# Residue replacements in a nanobody against a metagenomic tail protein

Target, a tail protein from metagenomes (possibly a single domain of it): MARVTRTITSDAFTDPVKLSGYFNLSISGTWTGTITVQRSFDLGDTWHDVDTFTANTEEYGLEPEHTNAVYYRIGAKSSAFTGGSCNLRLSN

Starting nanobody (VHH, 116 residues): QVQLVESGGGLVQPRGSLRLSCAASGFTFSNRYMSWYRQAPGKEREMVSTISTNGKYTNYSDSVKGRFTISRDNAKNTVYLHMNSLKPEDTAVYYCNAGPFRKNPWGQGTQVTVSS

The predicted pose of the binder on its target:
Amino acid sequence: MARVTRTITSDAFTDPVKLSGYFNLSISGTWTGTITVQRSFDLGDTWHDVDTFTANTEEYGLEPEHTNAVYYRIGAKSSAFTGGSCNLRLSN
Amino acid sequence: QVQLVESGGGLVQPRGSLRLSCAASGFTFSNRYMSWYRQAPGKEREMVSTISTNGKYTNYSDSVKGRFTISRDNAKNTVYLHMNSLKPEDTAVYYCNAGPFRKNPWGQGTQVTVSS
Repeated sequence: MARVTRTITSDAFTDPVKLSGYFNLSISGTWTGTITVQRSFDLGDTWHDVDTFTANTEEYGLEPEHTNAVYYRIGAKSSAFTGGSCNLRLSN
Repeated sequence: QVQLVESGGGLVQPRGSLRLSCAASGFTFSNRYMSWYRQAPGKEREMVSTISTNGKYTNYSDSVKGRFTISRDNAKNTVYLHMNSLKPEDTAVYYCNAGPFRKNPWGQGTQVTVSS
């Protein structure tokens, strides 16, 4: 089982988490801005945007790669967090 | 607005072949992995195949592995499913979707019918 969380009040990301198969996403709190989910195929050296969210969300995703490590993180890119406090979680 | 438009389905004989296409718009296609799903009458929509953003990583459900090939053309914002050795149990409406999350709208799909 893998899990990362972070409560942010400014531009920041969770720590990386290795995910495969079905996983869960939670965005909650009272906040404004854009939250971005990113993936890495090189153990966190480079990150690629995979989706964005502008409201609280409970969602699941699917990472089909099972043999190679795929890392995820969730947070706000530079200048993307505009106010409040946002609770972030990625888990499976 | 996100749009996914599937095409290329039809009626085909067993052991035949079809090539499905999915034209995408309204998002940065090259940043999203793409998936094909299918739904047969009375069944849940099931994953068929996925392809990574650059095409390097692909995955297939066991029921289609070795028979179907997924590919993508990022210059044309299009994902493809080449289906070979078709069987009656492949009969379904086929849909594409942008991963990893299913929050994007689904298109009308494209019907594939494999008659015996």

The target site lies mostly on strands. It combines hydrophobic residues such as Phe23, Val50 and Leu62 with polar ones such as Arg39, His48 and Asp51, while loops contribute Phe41 and Pro64. Numbering is sequential along each chain and follows no antibody scheme.

All structures and binding effects are computed rather than measured. Each variant is built from, and compared with, the best design so far, called the incumbent.

## Y33N + T53D + N59W

These replacements alter CDR1 and CDR2 of the starting nanobody, which has no reliable pose and thus no assignable contacts. The variant is predicted to bind more tightly and becomes the incumbent.

Binder Asn33 hydrogen-bonds to target Arg39, binder Asp53 hydrogen-bonds to target His48 and the Asp49 backbone, and binder Trp59 rests against target Pro64 and Glu65. Polar pairing and a broad aromatic surface may together settle the pose.

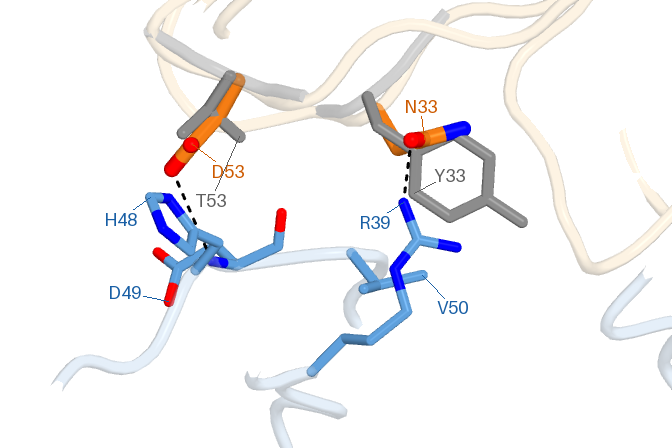
Y33N + T53D near target Arg39, His48 and Asp49, with the old binder laid onto the new pose (old side chains gray, new ones orange, target residues blue). In every panel, a dashed line is a polar contact in that particular model; the text goes by what most predictions agree on, which may be fewer bonds.

## W59N + P100I + K103R

Trp59 gives up its ring. In the binder's CDR3, Pro100 contacts target Phe23, Val50 and the Leu62 backbone, and Lys103 forms a salt bridge with target Asp51. Predicted engagement wanes sharply.

No reliable pose remains. Losing the tryptophan's packing is a plausible cause, though it is not tested alone.

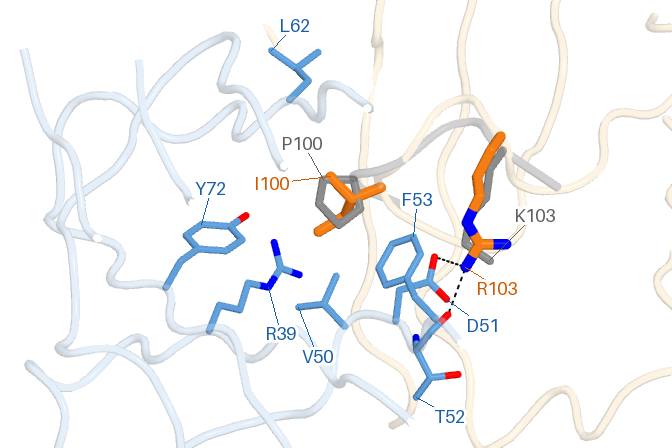
P100I + K103R near target Val50, Asp51 and Leu62.

## R32Y + Y57M + W59S

Binder Arg32 pairs with target Asp51, while binder Tyr57 lies against target Phe41 and His48, and binder Trp59 against target Pro64. One would expect this variant to bind far more weakly than the incumbent.

It cannot be placed with confidence, perhaps because a charge pair and two aromatic contacts disappear at once.

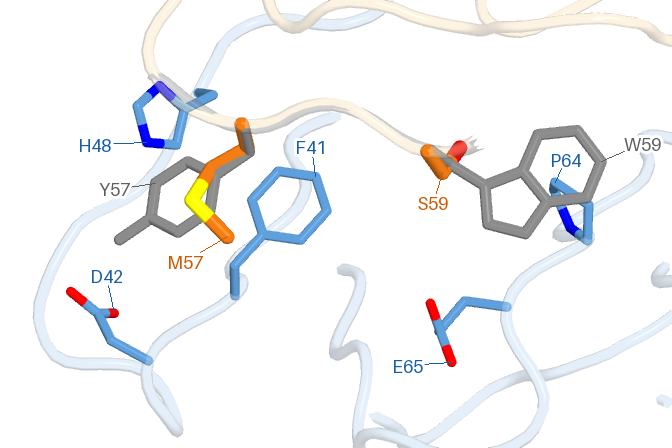
Y57M + W59S, laid onto the incumbent's pose, near target Phe41, His48 and Pro64.

## D53S + W59N + P100V

The binder's Asp53, Trp59 and Pro100 contact the target around His48, Pro64 and Val50, respectively. The variant is modelled as a much worse binder.

Its pose is unresolved. Serine may be too short for the aspartate's hydrogen bonds, and the tryptophan is again absent.

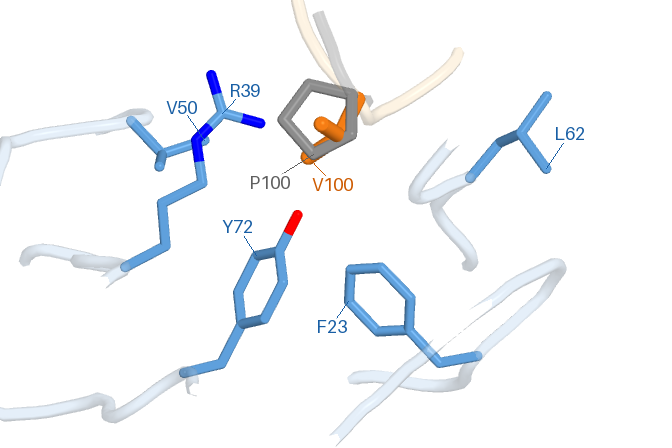
P100V near target Phe23, Val50 and Leu62.

## N31S + Y57L + P100A

Binder Asn31 only grazes target Asp49 and Val50, whereas binder Tyr57 sits against target Phe41 and His48, and binder Pro100 against target Phe23 and Val50. The replacements make predicted binding much weaker.

No dependable pose emerges. Smaller side chains at binder positions 57 and 100 may leave hydrophobic surface uncovered.

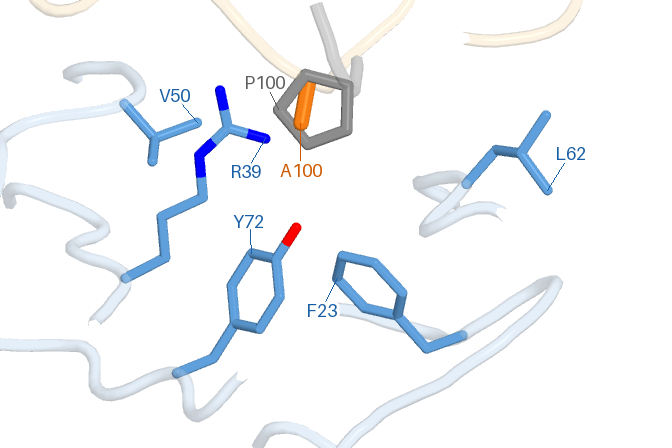
P100A near target Phe23, Val50 and Leu62.

## R32K + D53N + Y57E

Binder Arg32 holds target Asp51 and the Val50 backbone, and binder Asp53 and Tyr57 both meet target His48. The prediction is for far looser binding.

The variant has no credible placement. Two replacements look conservative but alter hydrogen bonding, and glutamate probably suits target Phe41 poorly.

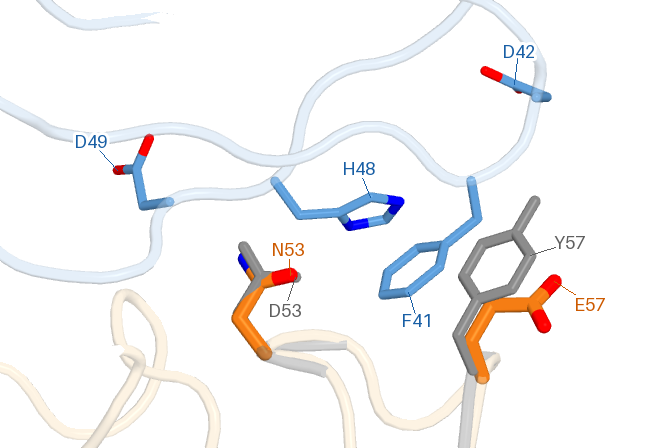
D53N + Y57E, laid onto the incumbent's pose, near target Phe41, His48 and Asp49.

## R32M + N33Y + R102D

Binder Arg32 and Asn33 engage target Asp51 and Arg39, respectively, while binder Arg102 brushes target Glu59 and Tyr60. Computed engagement wanes.

Binder Met32 touches target Val50, and binder Tyr33 spreads over target Arg39, Phe41, Glu63 and Pro64, hydrogen-bonding to the glutamate. Binder Asp102 makes no lasting contact. The gains apparently fail to offset the lost salt bridge or the added negative charge near an acidic surface.

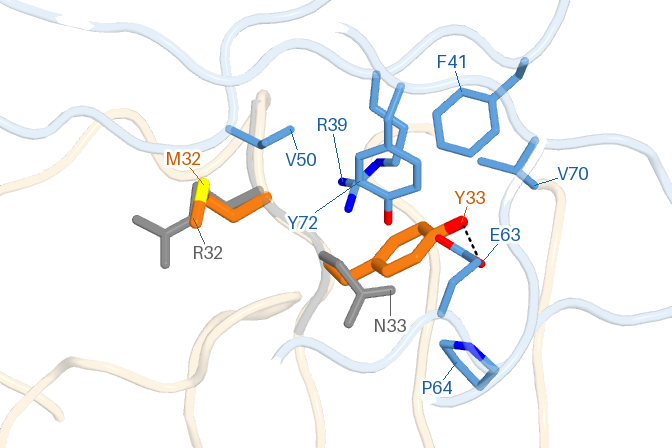
R32M + N33Y near target Arg39, Val50 and Glu63, with the old binder laid onto the new pose.

## N31H + N33L

In the binder's CDR1, Asn31 skims target Asp49 and Val50, and Asn33 hydrogen-bonds to target Arg39. One would expect this variant to bind far more tightly, and it becomes the incumbent.

Binder Leu33 packs against target Arg39 and Val50 and forms a backbone-to-backbone hydrogen bond with the valine, while binder Arg32 loses its bond to that backbone. Binder His31 remains peripheral. Leucine's aliphatic fit seems the likelier explanation, but the two replacements are not separated.

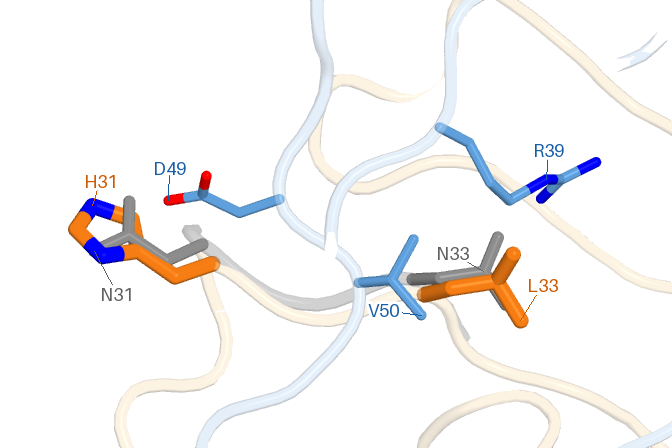
N31H + N33L near target Arg39, Asp49 and Val50.

## H31M + D53T + Y57F

Binder His31 makes only glancing contacts, binder Asp53 hydrogen-bonds to target His48 and Asp49, and binder Tyr57 covers target Phe41. The variant is predicted to be a much worse binder.

Its pose is uncertain. Since phenylalanine preserves the ring, suspicion falls on the lost aspartate, without excluding the other changes.

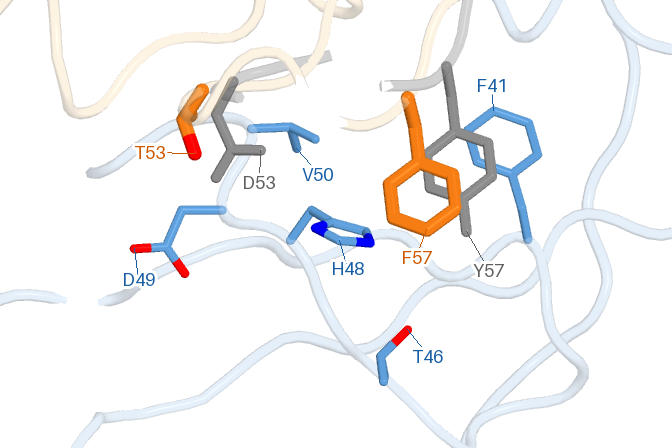
D53T + Y57F near target Phe41, His48 and Asp49.

## R32L + L33W

Binder Arg32 now engages target Asp51 and Thr52, and binder Leu33 lies on target Arg39 and Val50. These replacements make computed binding much weaker.

No trustworthy pose results. Leucine cannot form the salt bridge, and tryptophan may be too bulky beside the target strand.

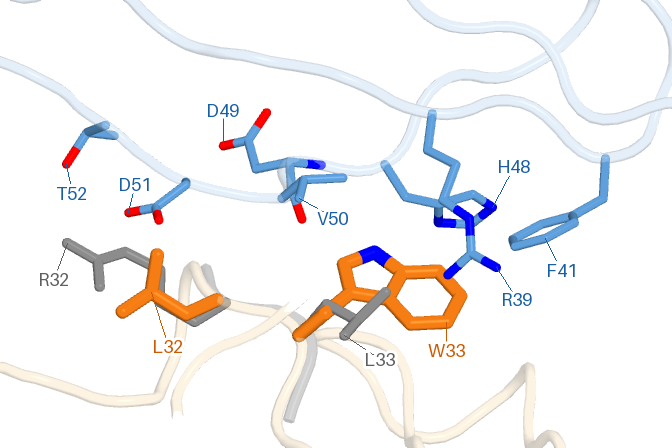
R32L + L33W near target Arg39, Val50 and Asp51.

## L33N + D53Y + F101L

Binder Leu33 and Asp53 hold the target strand from His48 to Val50. Binder Phe101 covers a broad target patch including Phe23, Leu25, Val37, Phe53 and Tyr60. Binding is predicted to be far looser.

The pose shifts. Binder Asn33 hydrogen-bonds to target Arg39 and Glu63, binder Tyr53 meets target Phe41, and binder Leu101 covers less of the patch. Binder Thr50 gains packing, but binder Arg32, Met47 and Tyr57 each lose some. Disturbing several anchors probably causes the rearrangement.

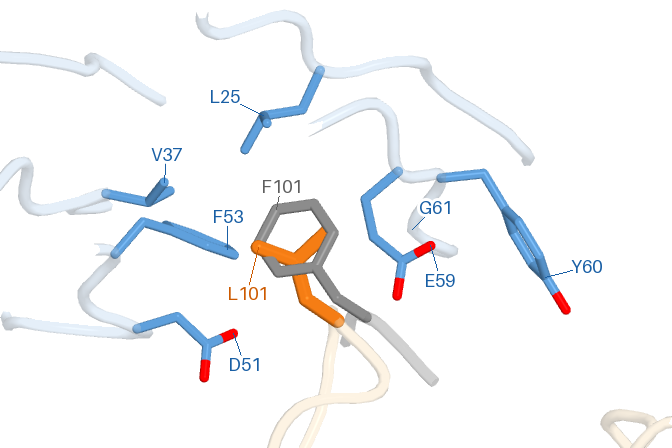
F101L near target Leu25, Val37 and Phe53.

## P100I + R102F + K103G

Binder Pro100 contacts target Val50 and the Leu62 backbone, binder Arg102 scarcely reaches target Tyr60, and binder Lys103 meets target Asp51 and Phe53. Predicted engagement intensifies, and this variant becomes the incumbent.

Binder Ile100 keeps the backbone bond and adds packing against target Leu62. Binder Phe102 lies across target Tyr22, Tyr60, Gly61 and Leu62 and pairs with the Tyr60 backbone, while the backbone of binder Gly103 bonds to target Glu59. These gains appear to outweigh losing the lysine's salt bridge and binder Leu33's contact with target Arg39. The earlier setback involving P100I may therefore reflect its accompanying replacements.

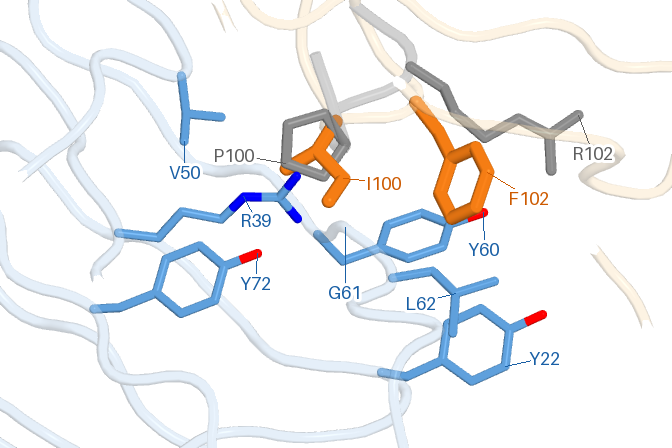
P100I + R102F near target Tyr22, Val50, Tyr60 and Leu62.

## F101L + N104K

Binder Phe101 occupies the hydrophobic patch, and binder Asn104 hydrogen-bonds to target Asp51. One would expect weaker binding from this variant.

Binder Leu101 retains only target Leu25, Phe53 and Glu59, and binder Lys104 finds no stable partner despite the nearby acid. Reduced coverage and the missing hydrogen bond may both contribute.

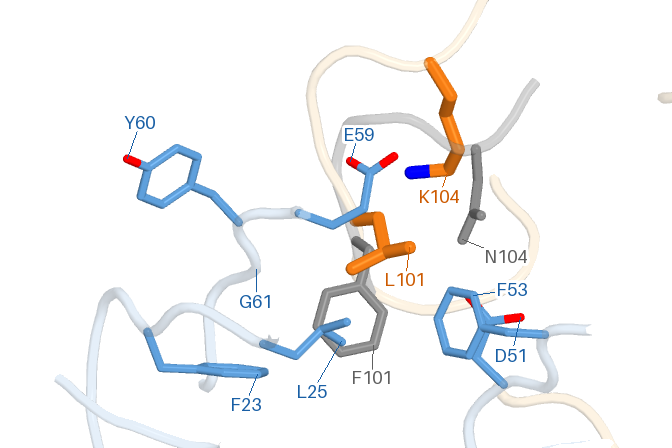
F101L + N104K near target Phe23, Leu25, Asp51 and Phe53.

## T50D + D53I

Binder Thr50 lightly touches target Arg39 and Pro64. Binder Asp53 bonds to target His48 and the Asp49 backbone, although the two aspartates bring like charges close. The variant is modelled as a far worse binder.

Binder Asp50 gains a salt bridge with target Arg39, but binder Ile53 merely rests on target Asp49, and binder Asn104 releases target Asp51. The lost hydrogen bonds seem to matter more than the relieved repulsion and new bonds elsewhere.

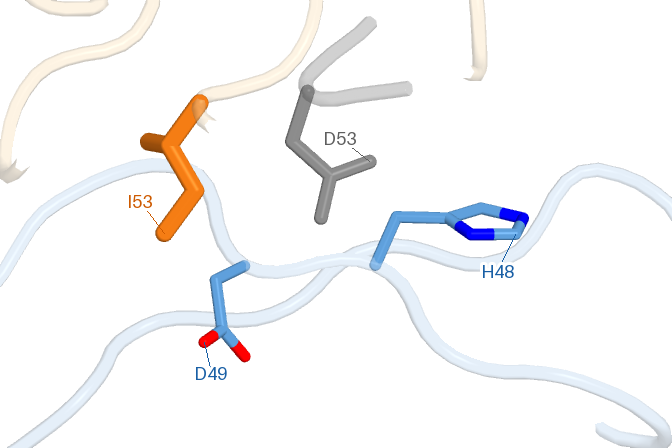
D53I near target His48 and Asp49.

## D53S + F102R

Binder Asp53 holds target His48 and Asp49, and binder Phe102 covers the target surface around Tyr22 and Tyr60. The replacements make predicted binding much weaker.

Binder Ser53 hardly reaches target His48, and binder Arg102 contacts only target Tyr60, albeit with a hydrogen bond. Eroding a polar and a hydrophobic anchor together probably explains the decline.

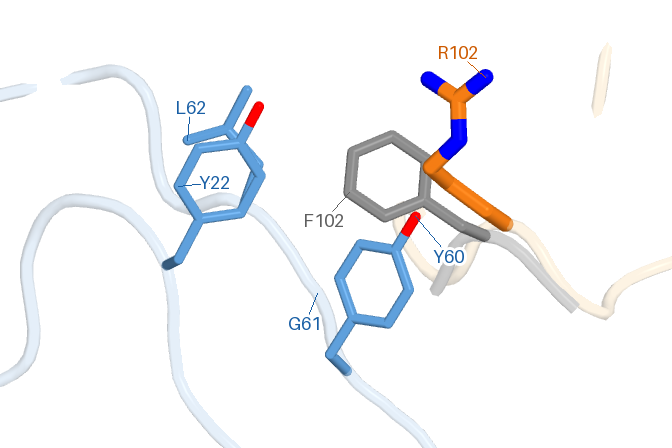
F102R near target Tyr22, Tyr60 and Leu62.

## N54S + W59H + G99L

Binder Trp59 sits on target Pro64. Binder Asn54 grazes target His48, and binder Gly99 grazes target Val50 and Asp51. Far looser binding is predicted.

No reliable pose is available to explain this. Histidine offers less surface than tryptophan, and leucine may not fit where glycine does.

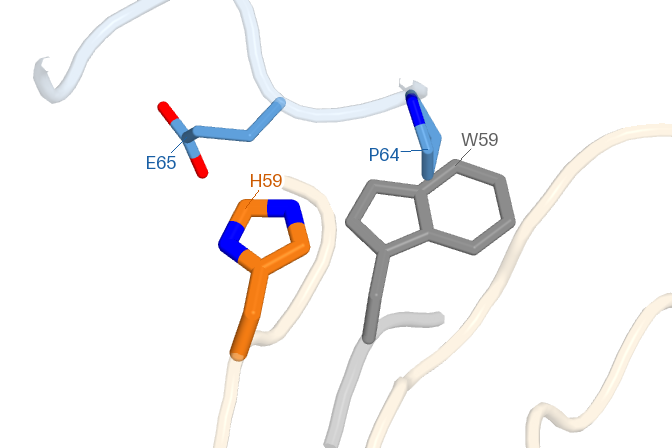
W59H near target Pro64 and Glu65.

## G99N + I100V

Binder Gly99 lies just within reach of target Val50 and Asp51, and binder Ile100 presses against target Val50 and Leu62. Modelled engagement falls steeply.

The variant cannot be placed reliably. CDR3 may need glycine's small size or flexibility, although the shorter valine could also cost packing.

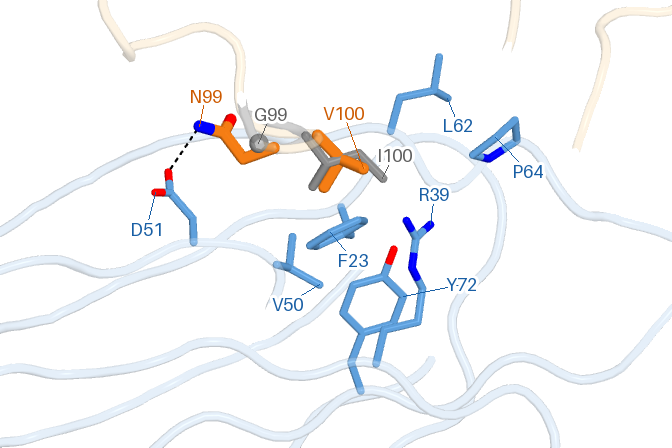
G99N + I100V near target Val50, Asp51 and Leu62.

## The final design and what the target favors

The best design carries N31H + Y33L + T53D + N59W + P100I + R102F + K103G. It has a confidently modelled interface and is predicted to bind far more tightly than the start.

Final sequence: QVQLVESGGGLVQPRGSLRLSCAASGFTFSHRLMSWYRQAPGKEREMVSTISDNGKYTWYSDSVKGRFTISRDNAKNTVYLHMNSLKPEDTAVYYCNAGIFFGNPWGQGTQVTVSS

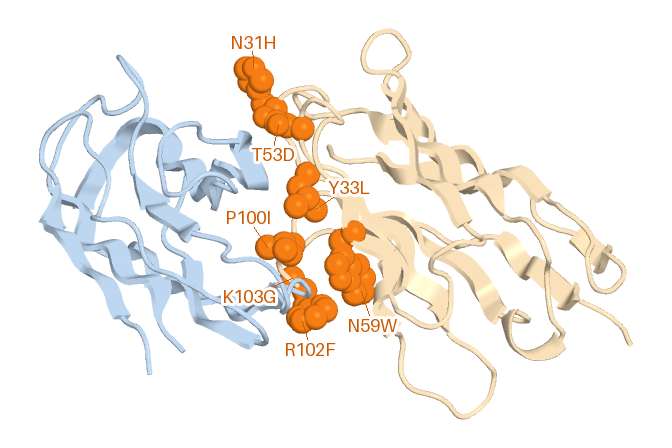
The final complex, with the target pale blue, the binder pale orange and side chains that differ from the start as orange spheres.

The predictions favor a hydrophobic binder CDR3, with Ile100 against target Val50 and Leu62 and aromatic rings at positions 101 and 102 over the target surfaces around Phe23 and Tyr60. They also favor a medium aliphatic side chain at binder position 33. Backbone hydrogen bonds from binder positions 33, 100 and 102 tie these segments to the target's strands.

Around that core, the preferred polar pairs are binder Arg32 and Asn104 with target Asp51, and binder Asp53 with target His48. Aromatics cover the target loops, with binder Tyr57 on target Phe41 and binder Trp59 on target Pro64, supported by the binder's framework Met47.

The predictions disfavor variants that shrink these aromatics, replace binder Arg32 or Asp53, enlarge binder Gly99 or put a bulky ring at position 33. An added salt bridge does not guarantee a predicted gain. Because every variant combines replacements, each single-position preference remains an inference.